Start with the two chains. The target is ribonuclease PH from Bifidobacterium, an enzyme that trims the 3' ends of RNA; the sequence may be one domain of it.

Target: MNDENTLWTYQLNPFHLPGMQGRIALGTCGLVVPVTINCYYREAPETYAPEFCKRHSFIVCRLACMLVDAIRGRGVTEMMRRHLSQECIERIEFMWELMRSYECTSQSGIVDDHIKRFPTVPRWMEVSLVSNDRIEYNVNVDVGKSVFHSTLVFRKRASKWVAVHADVG

The binder is an 80-residue minibinder, and its starting sequence is this.

Starting binder: MTKEEKLAKIKKQLDVEWDDYVKKSNQVYEKMKRALKKAGKKNLKKRIQVLIDYRSGMARVRNEYFRAMRRLHKQLEALS

Predicted starting complex, target first:
């Protein structure tokens, strides 16, 4: 795989609270996901290295797609289990139970055909660096013509970032 | 008010907005669970409507939260 996910534009504004703009390259097909990072904690901009922001945003972009896949029946992955709290996993599993009931209706198939046939495609990501121990992600994900919004909030606990909130709406 | 006091107030408001989001999102989730119980497993039309209502409610709560966060970010920028 070529390292196209290194496309990252870093912009500091010395007269305003700093932010970063970047792009994450996914796979070999050249799909590029724009990322906006907003810094809310004044002391935090020097704490968050651009390399960490790139790596964590890449991981979370994949997690956001996995959340959408999980609620449409593709299961909870090991990556999700490593990064999400048990409470988050339980909420996602409950959402799959609701979606499974919908699929079992044998309705016209409009939703089932649409959601099952098309891949998840992340379109953009917004990141909020709220404090030294809280990062918030909002990821827009397409499945065909349907749009899902994955929201993940990570807290730092014992030097590990864990999602304490995860929702797909 | 000093710059430091304004910053502290904004930082407190960030926590208030997060707590409000968590409260409202949990209310939407619990409302969805109650509606599913009332609908029962066999009434698929009602269950689909519960899903639609849940997604709409969560979108509203999320949009409200991010609008508030963008407002606070703008206030932080003004202090720079």
């Amino acid at each position: 795989m070529n390292d196209e996910n290194t496309l990252w534009t870093y912009q500091l504004n010395p007269f305003h609270l700093p932010g970063m703009q970047g792009r994450i390259a996914l796979g070999t097909c050249g799909l590029v996901v724009p990322v906006t990072i907003n810094c809310y904690y004044r002391e935090a901009p020097e704490t968050y290295a651009p390399e960490f922001c790139k790596r964590h945003s890449f991981i979370v972009c994949r997690l956001a797609c996995m959340l959408v896949d999980a609620i449409r029946g593709r299961g909870v992955t090991e990556m999700m289990r490593r990064h999400l709290s048990q409470e988050c996993i339980e909420r996602i599993e409950f959402m799959w139970e609701l979606m499974r009931s919908y699929e079992c209706t044998s309705q016209s198939g409009i939703v089932d055909d649409h959601i099952k046939r098309f891949p998840t495609v992340p379109r953009w990501m917004e990141v909020s660096l709220v404090s030294n121990d809280r990062i918030e992600y909002n990821v827009n994900v397409d499945v065909g013509k349907s749009v899902f919004h994955s929201t993940l909030v990570f807290r730092k606990r014992a030097s590990k970032w864990v999602a304490v909130h995860a929702d797909v709406g | 008010m000093t710059k430091e006091e304004k910053l502290a107030k904004i930082k407190k408001q960030l926590d208030v907005e997060w707590d409000d989001y968590v409260k409202k999102s949990n209310q939407v989730y619990e409302k969805m669970k109650r509606a599913l119980k009332k609908a029962g497993k066999k009434n698929l039309k009602k269950r689909i409507q519960v899903l639609i209502d849940y997604r709409s409610g969560m979108a509203r709560v999320r949009n409200e939260y991010f609008r508030a966060m963008r407002r606070l970010h703008k206030q932080l920028e003004a202090l720079s």

What does the binder face? On the target, one helix offers a mostly nonpolar strip, F94, M95 and L98, with the charged R91 close by. Next to it lies a group of strands carrying R134, E136, V153, H165 and D167, a mix of charge and grease. At the far side sit L17, N38, Y40 and E43, where the tyrosine is the broadest surface. The binder lays two helices across all this. Its helix 1 meets the target's helix with Y29, M32 and L36, and its helix 2 reaches the strands with Y54 and Y65 and the Y40 region with M69, H73 and L76.

The structures and the binding outcomes below are all calculated; no experiment stands behind them. Each variant is built on the incumbent, the best design so far, and compared with it. A variant predicted to do better becomes the new incumbent; otherwise the incumbent stays.

Begin near the end of the binder's helix 1, with L36P. In which direction does this change shift affinity for the target? Neither direction; predicted affinity is about unchanged, and the incumbent stays. L36 packs on the target's F94 and L98, while P36 keeps only L98. Elsewhere, the binder's R62 gains a hydrogen bond to the target's H149. Proline is still nonpolar, which may be why losing part of this contact costs so little.

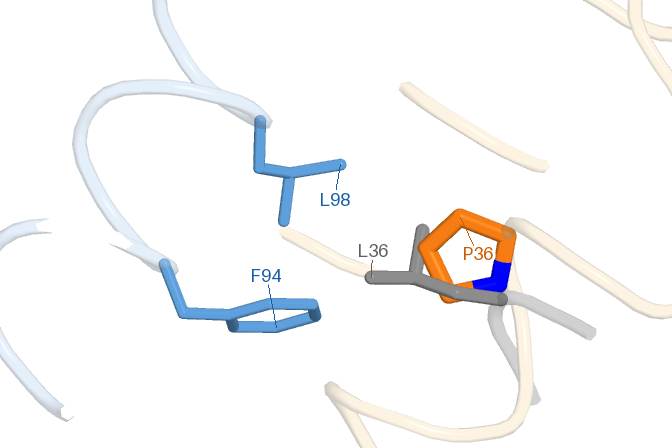
Close-up of L36P, with the old side chain in gray, the new one in orange and the target's F94 and L98 in blue. The close-ups each come from a single predicted structure, whose polar contacts are dashed; the text follows the consensus of the predictions, so the two can differ.

Now move to helix 2, where F66T swaps a large aromatic residue for a small polar one. Suppose you need a binder at least as good as the incumbent. Does this variant clear that bar? Yes, and it is predicted to surpass it, so T66 is carried forward. F66 packs on the target's N138; T66 makes no lasting contact at all. Nearby, L14 gains packing on the target's V130 and Y54 a hydrogen bond to R91, while L51 loses M99. A plausible reading is that a greasy ring gains little against a polar asparagine, so a small polar residue suits this spot better.

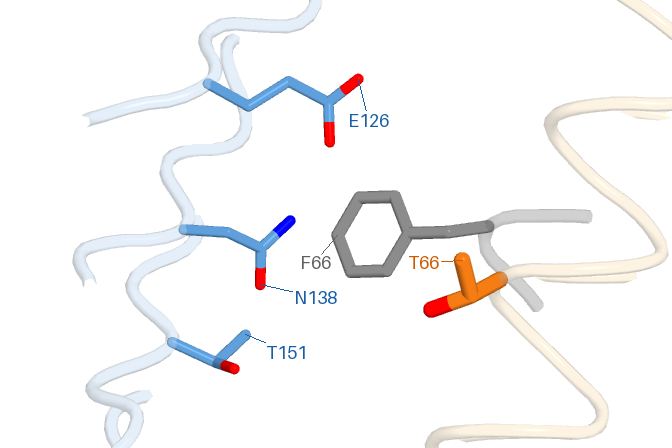
Close-up of F66T beside the target's E126, N138 and T151.

Staying on helix 2, M58Q trades a flexible nonpolar side chain for a polar one of similar length. What happens to predicted affinity? It falls, and M58 stays. Both side chains only graze the target's R91 and D167, so the contacts at this position do not explain the drop. Elsewhere the exchange is mixed: L44 gains S101 and L51 gains M99, but Y29 loses its packing on F94 and Y54 its hydrogen bond to R91.

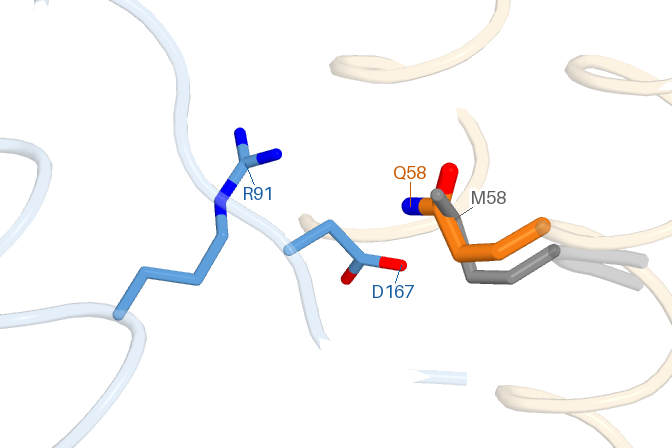
Close-up of M58Q, with the target's R91 and D167.

Next, K11A, in the first half of helix 1, replaces a long charged side chain with a stub. Would you call the predicted binding stronger or weaker? Neither; it is about equal, and K11 stays. The lysine forms a salt bridge with the target's E43, and the alanine touches nothing steadily. Losing an opposite-charge pair without a visible penalty suggests that this one contributes little overall.

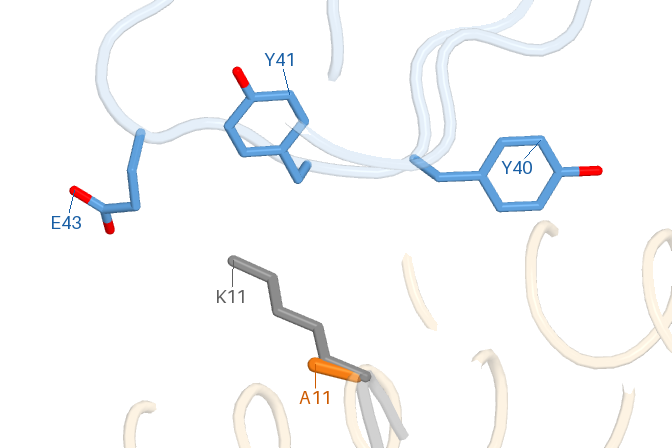
Close-up of K11A, with the target's Y40, Y41 and E43.

Toward the far end of helix 2 comes M69H. True or false: with this change, the binder no longer binds the target as well as the incumbent? True, by prediction, and the drop is large, so M69 stays. In the incumbent, M69 packs on the target's Y40 and V130, and its backbone hydrogen-bonds to Y40. With H69 the model cannot place the complex with confidence, so there are no new contacts to read. Histidine is more polar than methionine, which may suit this largely nonpolar contact poorly.

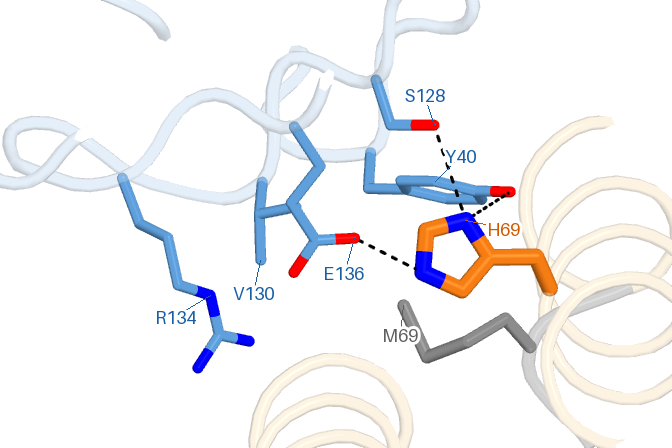
Close-up of M69H, with the target's Y40, S128, V130, R134 and E136.

Back on helix 1, W18Y exchanges one aromatic residue for a smaller one. Which way does affinity for the target move? Upward, by prediction, and Y18 joins the incumbent. W18 packs on the target's R134, V153 and H165; Y18 keeps the first two and gives up H165. Other contacts shift both ways: L44 gains S101, L51 gains M99 and R55 gains G169, while Y54 loses its hydrogen bond to R91 and Y65 loses one to R134. Tyrosine is still aromatic but smaller and more polar, which may fit this mixed, partly charged patch better.

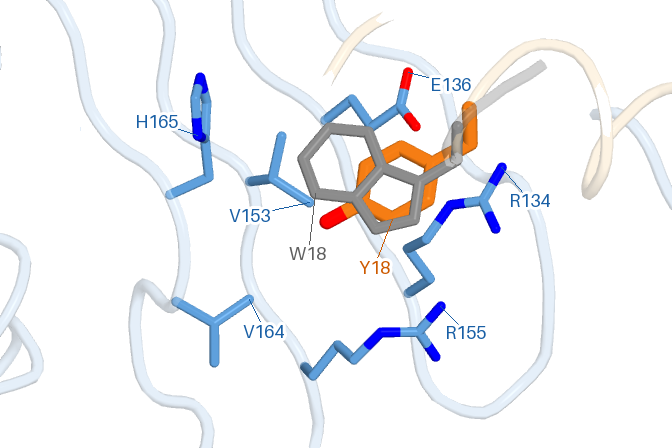
Close-up of W18Y, with the target's R134, E136, V153, R155, V164 and H165.

Near the end of helix 2, H73Y puts a larger aromatic residue in place of histidine. If the requirement is to be at least as good as the incumbent, does it pass? Yes, it is predicted to match it, though a match leaves H73 in place. H73 packs on the target's L17, N38 and Y40, and its side chain hydrogen-bonds to the backbone of C39. Y73 keeps the packing, adds N13 through packing and a hydrogen bond, and loses the bond to C39. Farther off, K11 loses its salt bridge with E43, L36 gains packing on E97, and K41 comes near the like-charged R100. Here one polar contact seems to stand in for another.

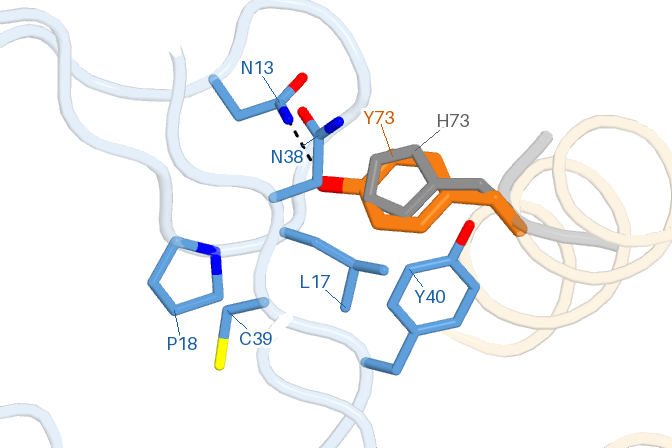
Close-up of H73Y, with the target's N13, L17, P18, N38, C39 and Y40.

In the second half of helix 1, K33M removes a positive charge and leaves a nonpolar chain. How does predicted affinity respond? It falls, so K33 stays. Both side chains pack on the target's F94, so this contact cannot explain the loss. Around it, S25 loses a hydrogen bond to R91, M32 trades L98 for M95, H73 loses L17 and Y21 gains T151. The contacts leave the cause open.

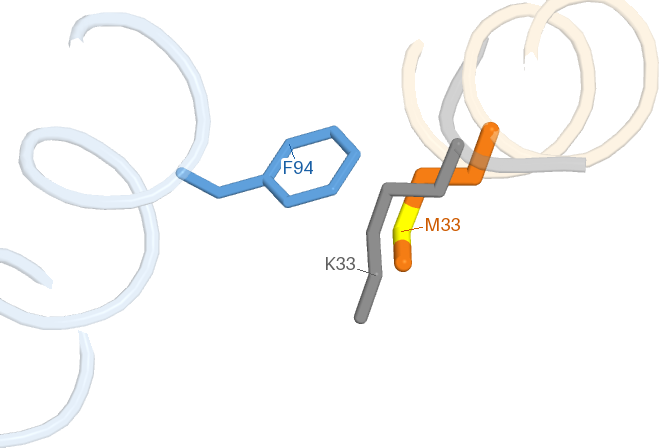
Close-up of K33M, with the target's F94.

I48L, early in helix 2, is a gentler proposal: one nonpolar residue for another of the same size. Stronger or weaker? Neither; predicted binding is about equal, and I48 stays. I48 packs on the target's Y102 and T105, L48 on Y102 alone, and K11 loses its salt bridge with E43. The close match in size and polarity probably accounts for the small effect.

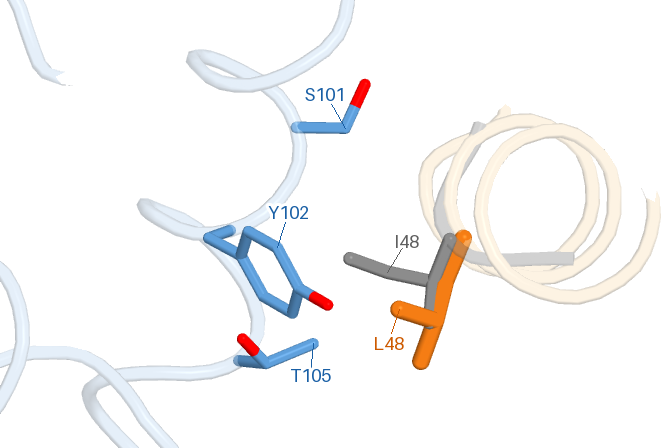
Close-up of I48L, with the target's S101, Y102 and T105.

Now two changes at once, both on helix 2: Y54R + Y65F. True or false: the binder no longer binds as well as the incumbent? True, by prediction, and by a wide margin, so both tyrosines stay. In the incumbent, Y54 packs on the target's M95 and hydrogen-bonds to D167, while Y65 packs on and hydrogen-bonds to E136. The variant has no reliably modelled pose, so its contacts cannot be compared. Phenylalanine has no hydroxyl to bond with E136, and arginine has no aromatic ring, so either change could hurt; the pair does not show which one does.

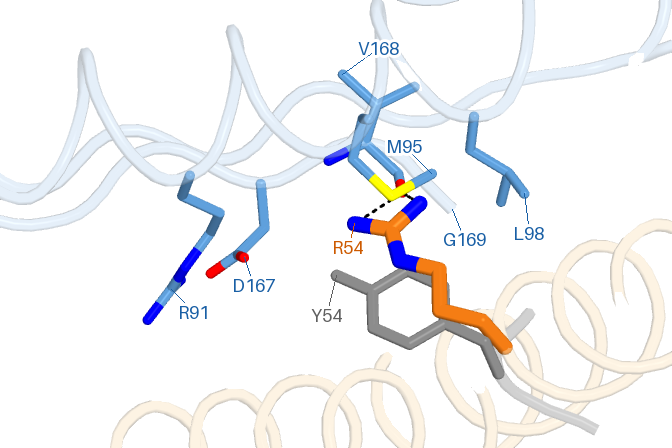
Close-up of Y54R, with the target's R91, M95, L98, D167, V168 and G169.

Another pair on helix 2, R47A + H73F, removes a charge at one end and a polar ring at the other. Which way does affinity shift? Neither way; it is predicted to be about unchanged, and the incumbent keeps R47 and H73. R47 has a salt bridge with the target's E97 and a hydrogen bond to S101; A47 only packs on Y102. F73 packs on N38, C39 and Y40 but loses L17 and the hydrogen bond to the backbone of C39. Elsewhere, Y21 gains T151, M32 trades L98 for M95, L44 trades S101 for Y102, and S25 loses its bond to R91. The polar losses may be offset by nonpolar contact, but the two changes cannot be judged separately.

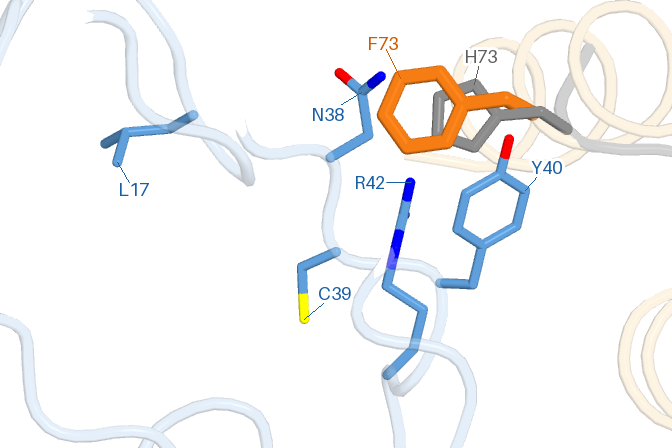
Close-up of H73F, with the target's L17, N38, C39, Y40 and R42.

K11N + H73Y joins two positions already visited, one on each helix. Is this variant at least as good as the incumbent? Yes, and it is predicted to surpass it, so N11 and Y73 are carried forward together. N11 replaces the salt bridge to the target's E43 with a hydrogen bond. Y73 packs on N38 and Y40, giving up L17 and the bond to the backbone of C39. L76 gains packing on R42, and I48 loses T105. Since H73Y alone only matches this same incumbent, the gain may come from the asparagine, a neutral residue that can still bond to E43, or from the two changes acting together.

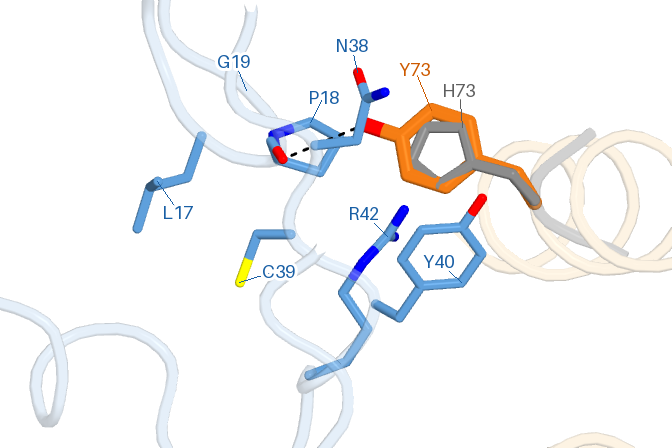
Close-up of H73Y, with the target's L17, P18, G19, N38, C39, Y40 and R42.

Near the tail of helix 2, L76R turns a nonpolar residue into a long, positively charged one. What becomes of predicted affinity? It falls sharply, and L76 stays. L76 packs on the target's Y40 and R42; R76 instead hydrogen-bonds to the backbone of Y40. Also gone are N11's bond to E43, L14's packing on Y40 and the bond from I48's backbone to Y102. The new hydrogen bond does not appear to repay the loss of a nonpolar side chain, here replaced by a positive charge near R42.

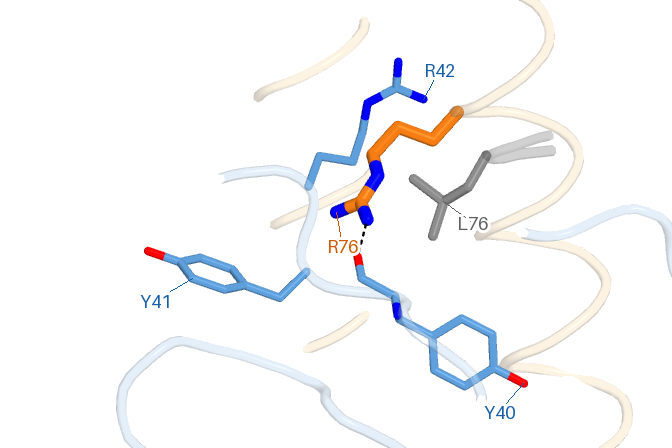
Close-up of L76R, with the target's Y40, Y41 and R42.

At the same position, L76H tries a smaller polar ring. Stronger or weaker? Weaker, by prediction, and again by a large margin; L76 stays. H76 only brushes the target's Y40, Y41 and R42. R70 gains F15 and E77 gains H16, but N11 loses E43, M69's backbone loses its bond to Y40, and Y73 loses N38. As with arginine, the likely problem is a polar side chain where a nonpolar one had packed.

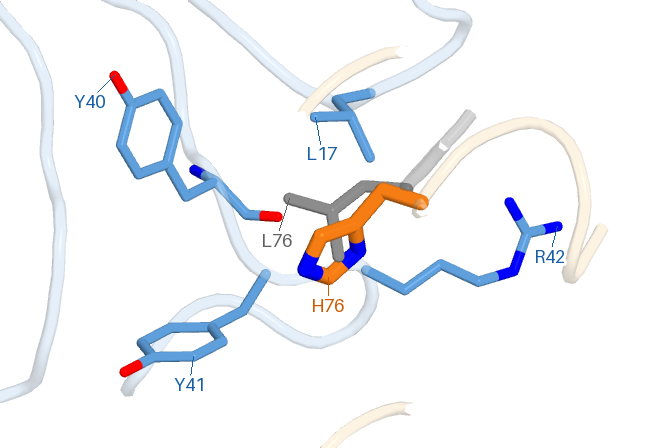
Close-up of L76H, with the target's L17, Y40, Y41 and R42.

At the start of helix 1, L7F enlarges a nonpolar side chain. True or false: the binder no longer binds as well as the incumbent? True, by prediction, and L7 stays. L7 packs on the target's R42 and E43, F7 on R42 only. R47 gains a hydrogen bond to the backbone of E97, while N11 loses E43, I48's backbone loses Y102 and L76 loses R42. The larger ring may simply fit this edge less well.

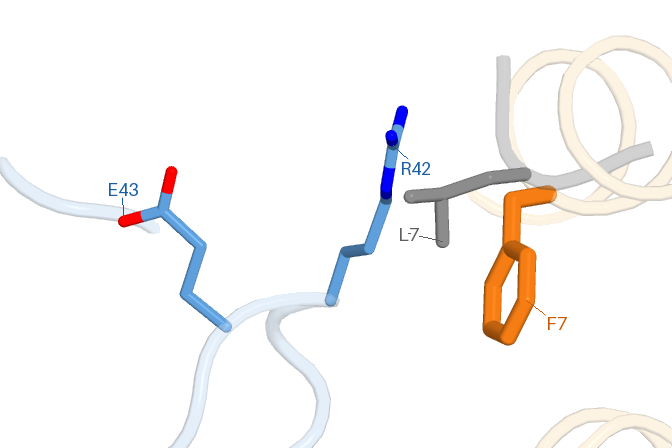
Close-up of L7F, with the target's R42 and E43.

Finally, Y18W puts tryptophan back at position 18, now in a changed background. In which direction does affinity move? Downward, by prediction, so Y18 stays. W18 regains packing on the target's H165 and keeps R134 and V153, and R47 gains a salt bridge with E97. Against that, N26 loses its bond to R91, I48's backbone its bond to Y102, and M58 its packing on D167. More contact at position 18 does not help here, consistent with the smaller, more polar tyrosine suiting the patch better.

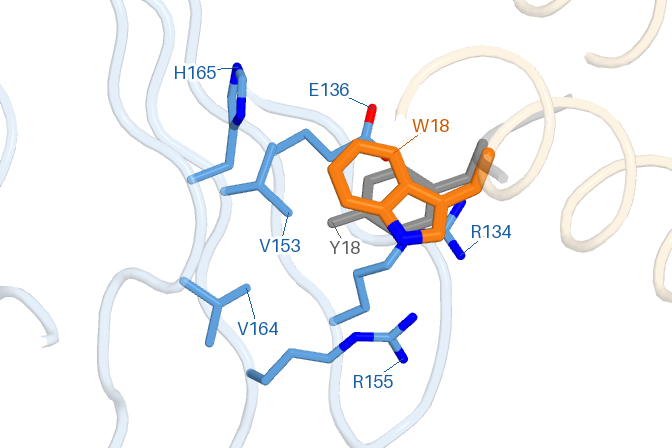
Close-up of Y18W, with the target's R134, E136, V153, R155, V164 and H165.

The overall best is therefore the variant that brought in N11 and Y73, on top of T66 and Y18. It is predicted to bind far better than the starting design.

Final binder: MTKEEKLAKINKQLDVEYDDYVKKSNQVYEKMKRALKKAGKKNLKKRIQVLIDYRSGMARVRNEYTRAMRRLYKQLEALS

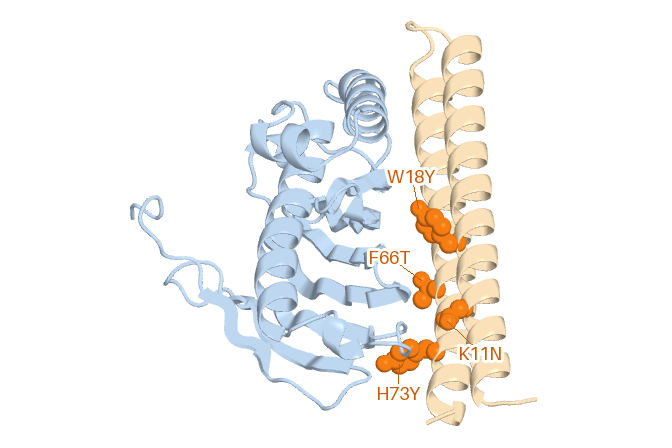
The whole final complex, with the target in pale blue, the binder in pale orange and the side chains that differ from the start as orange spheres.

So what does this target want from a binder? Around its Y40, the predictions favor nonpolar side chains: leucine at 76, where arginine and histidine both cost a great deal, and methionine at 69, where histidine does. Position 73 is more forgiving. Histidine and tyrosine score alike when swapped alone, and phenylalanine is tolerated alongside R47A. Next to E43, losing the lysine's charge at 11 costs little, and asparagine does well in company with Y73. Leucine is preferred to phenylalanine at 7.

Against the strands, the predictions favor tyrosine over tryptophan at 18, in both backgrounds tried, and threonine over phenylalanine at 66, facing N138. Keep Y54 and Y65, which reach D167 and E136, although only their joint replacement has been tested. Along the target's helix, positions 36 and 48 accept other nonpolar residues, while K33 and M58 are best left alone for reasons the contacts do not reveal.

What should you avoid? Above all, polar or charged replacements at 69 and 76. Be wary, too, of adding bulk for its own sake, or of counting contacts as if each were worth the same: here, a larger side chain or a new hydrogen bond can accompany a weaker prediction.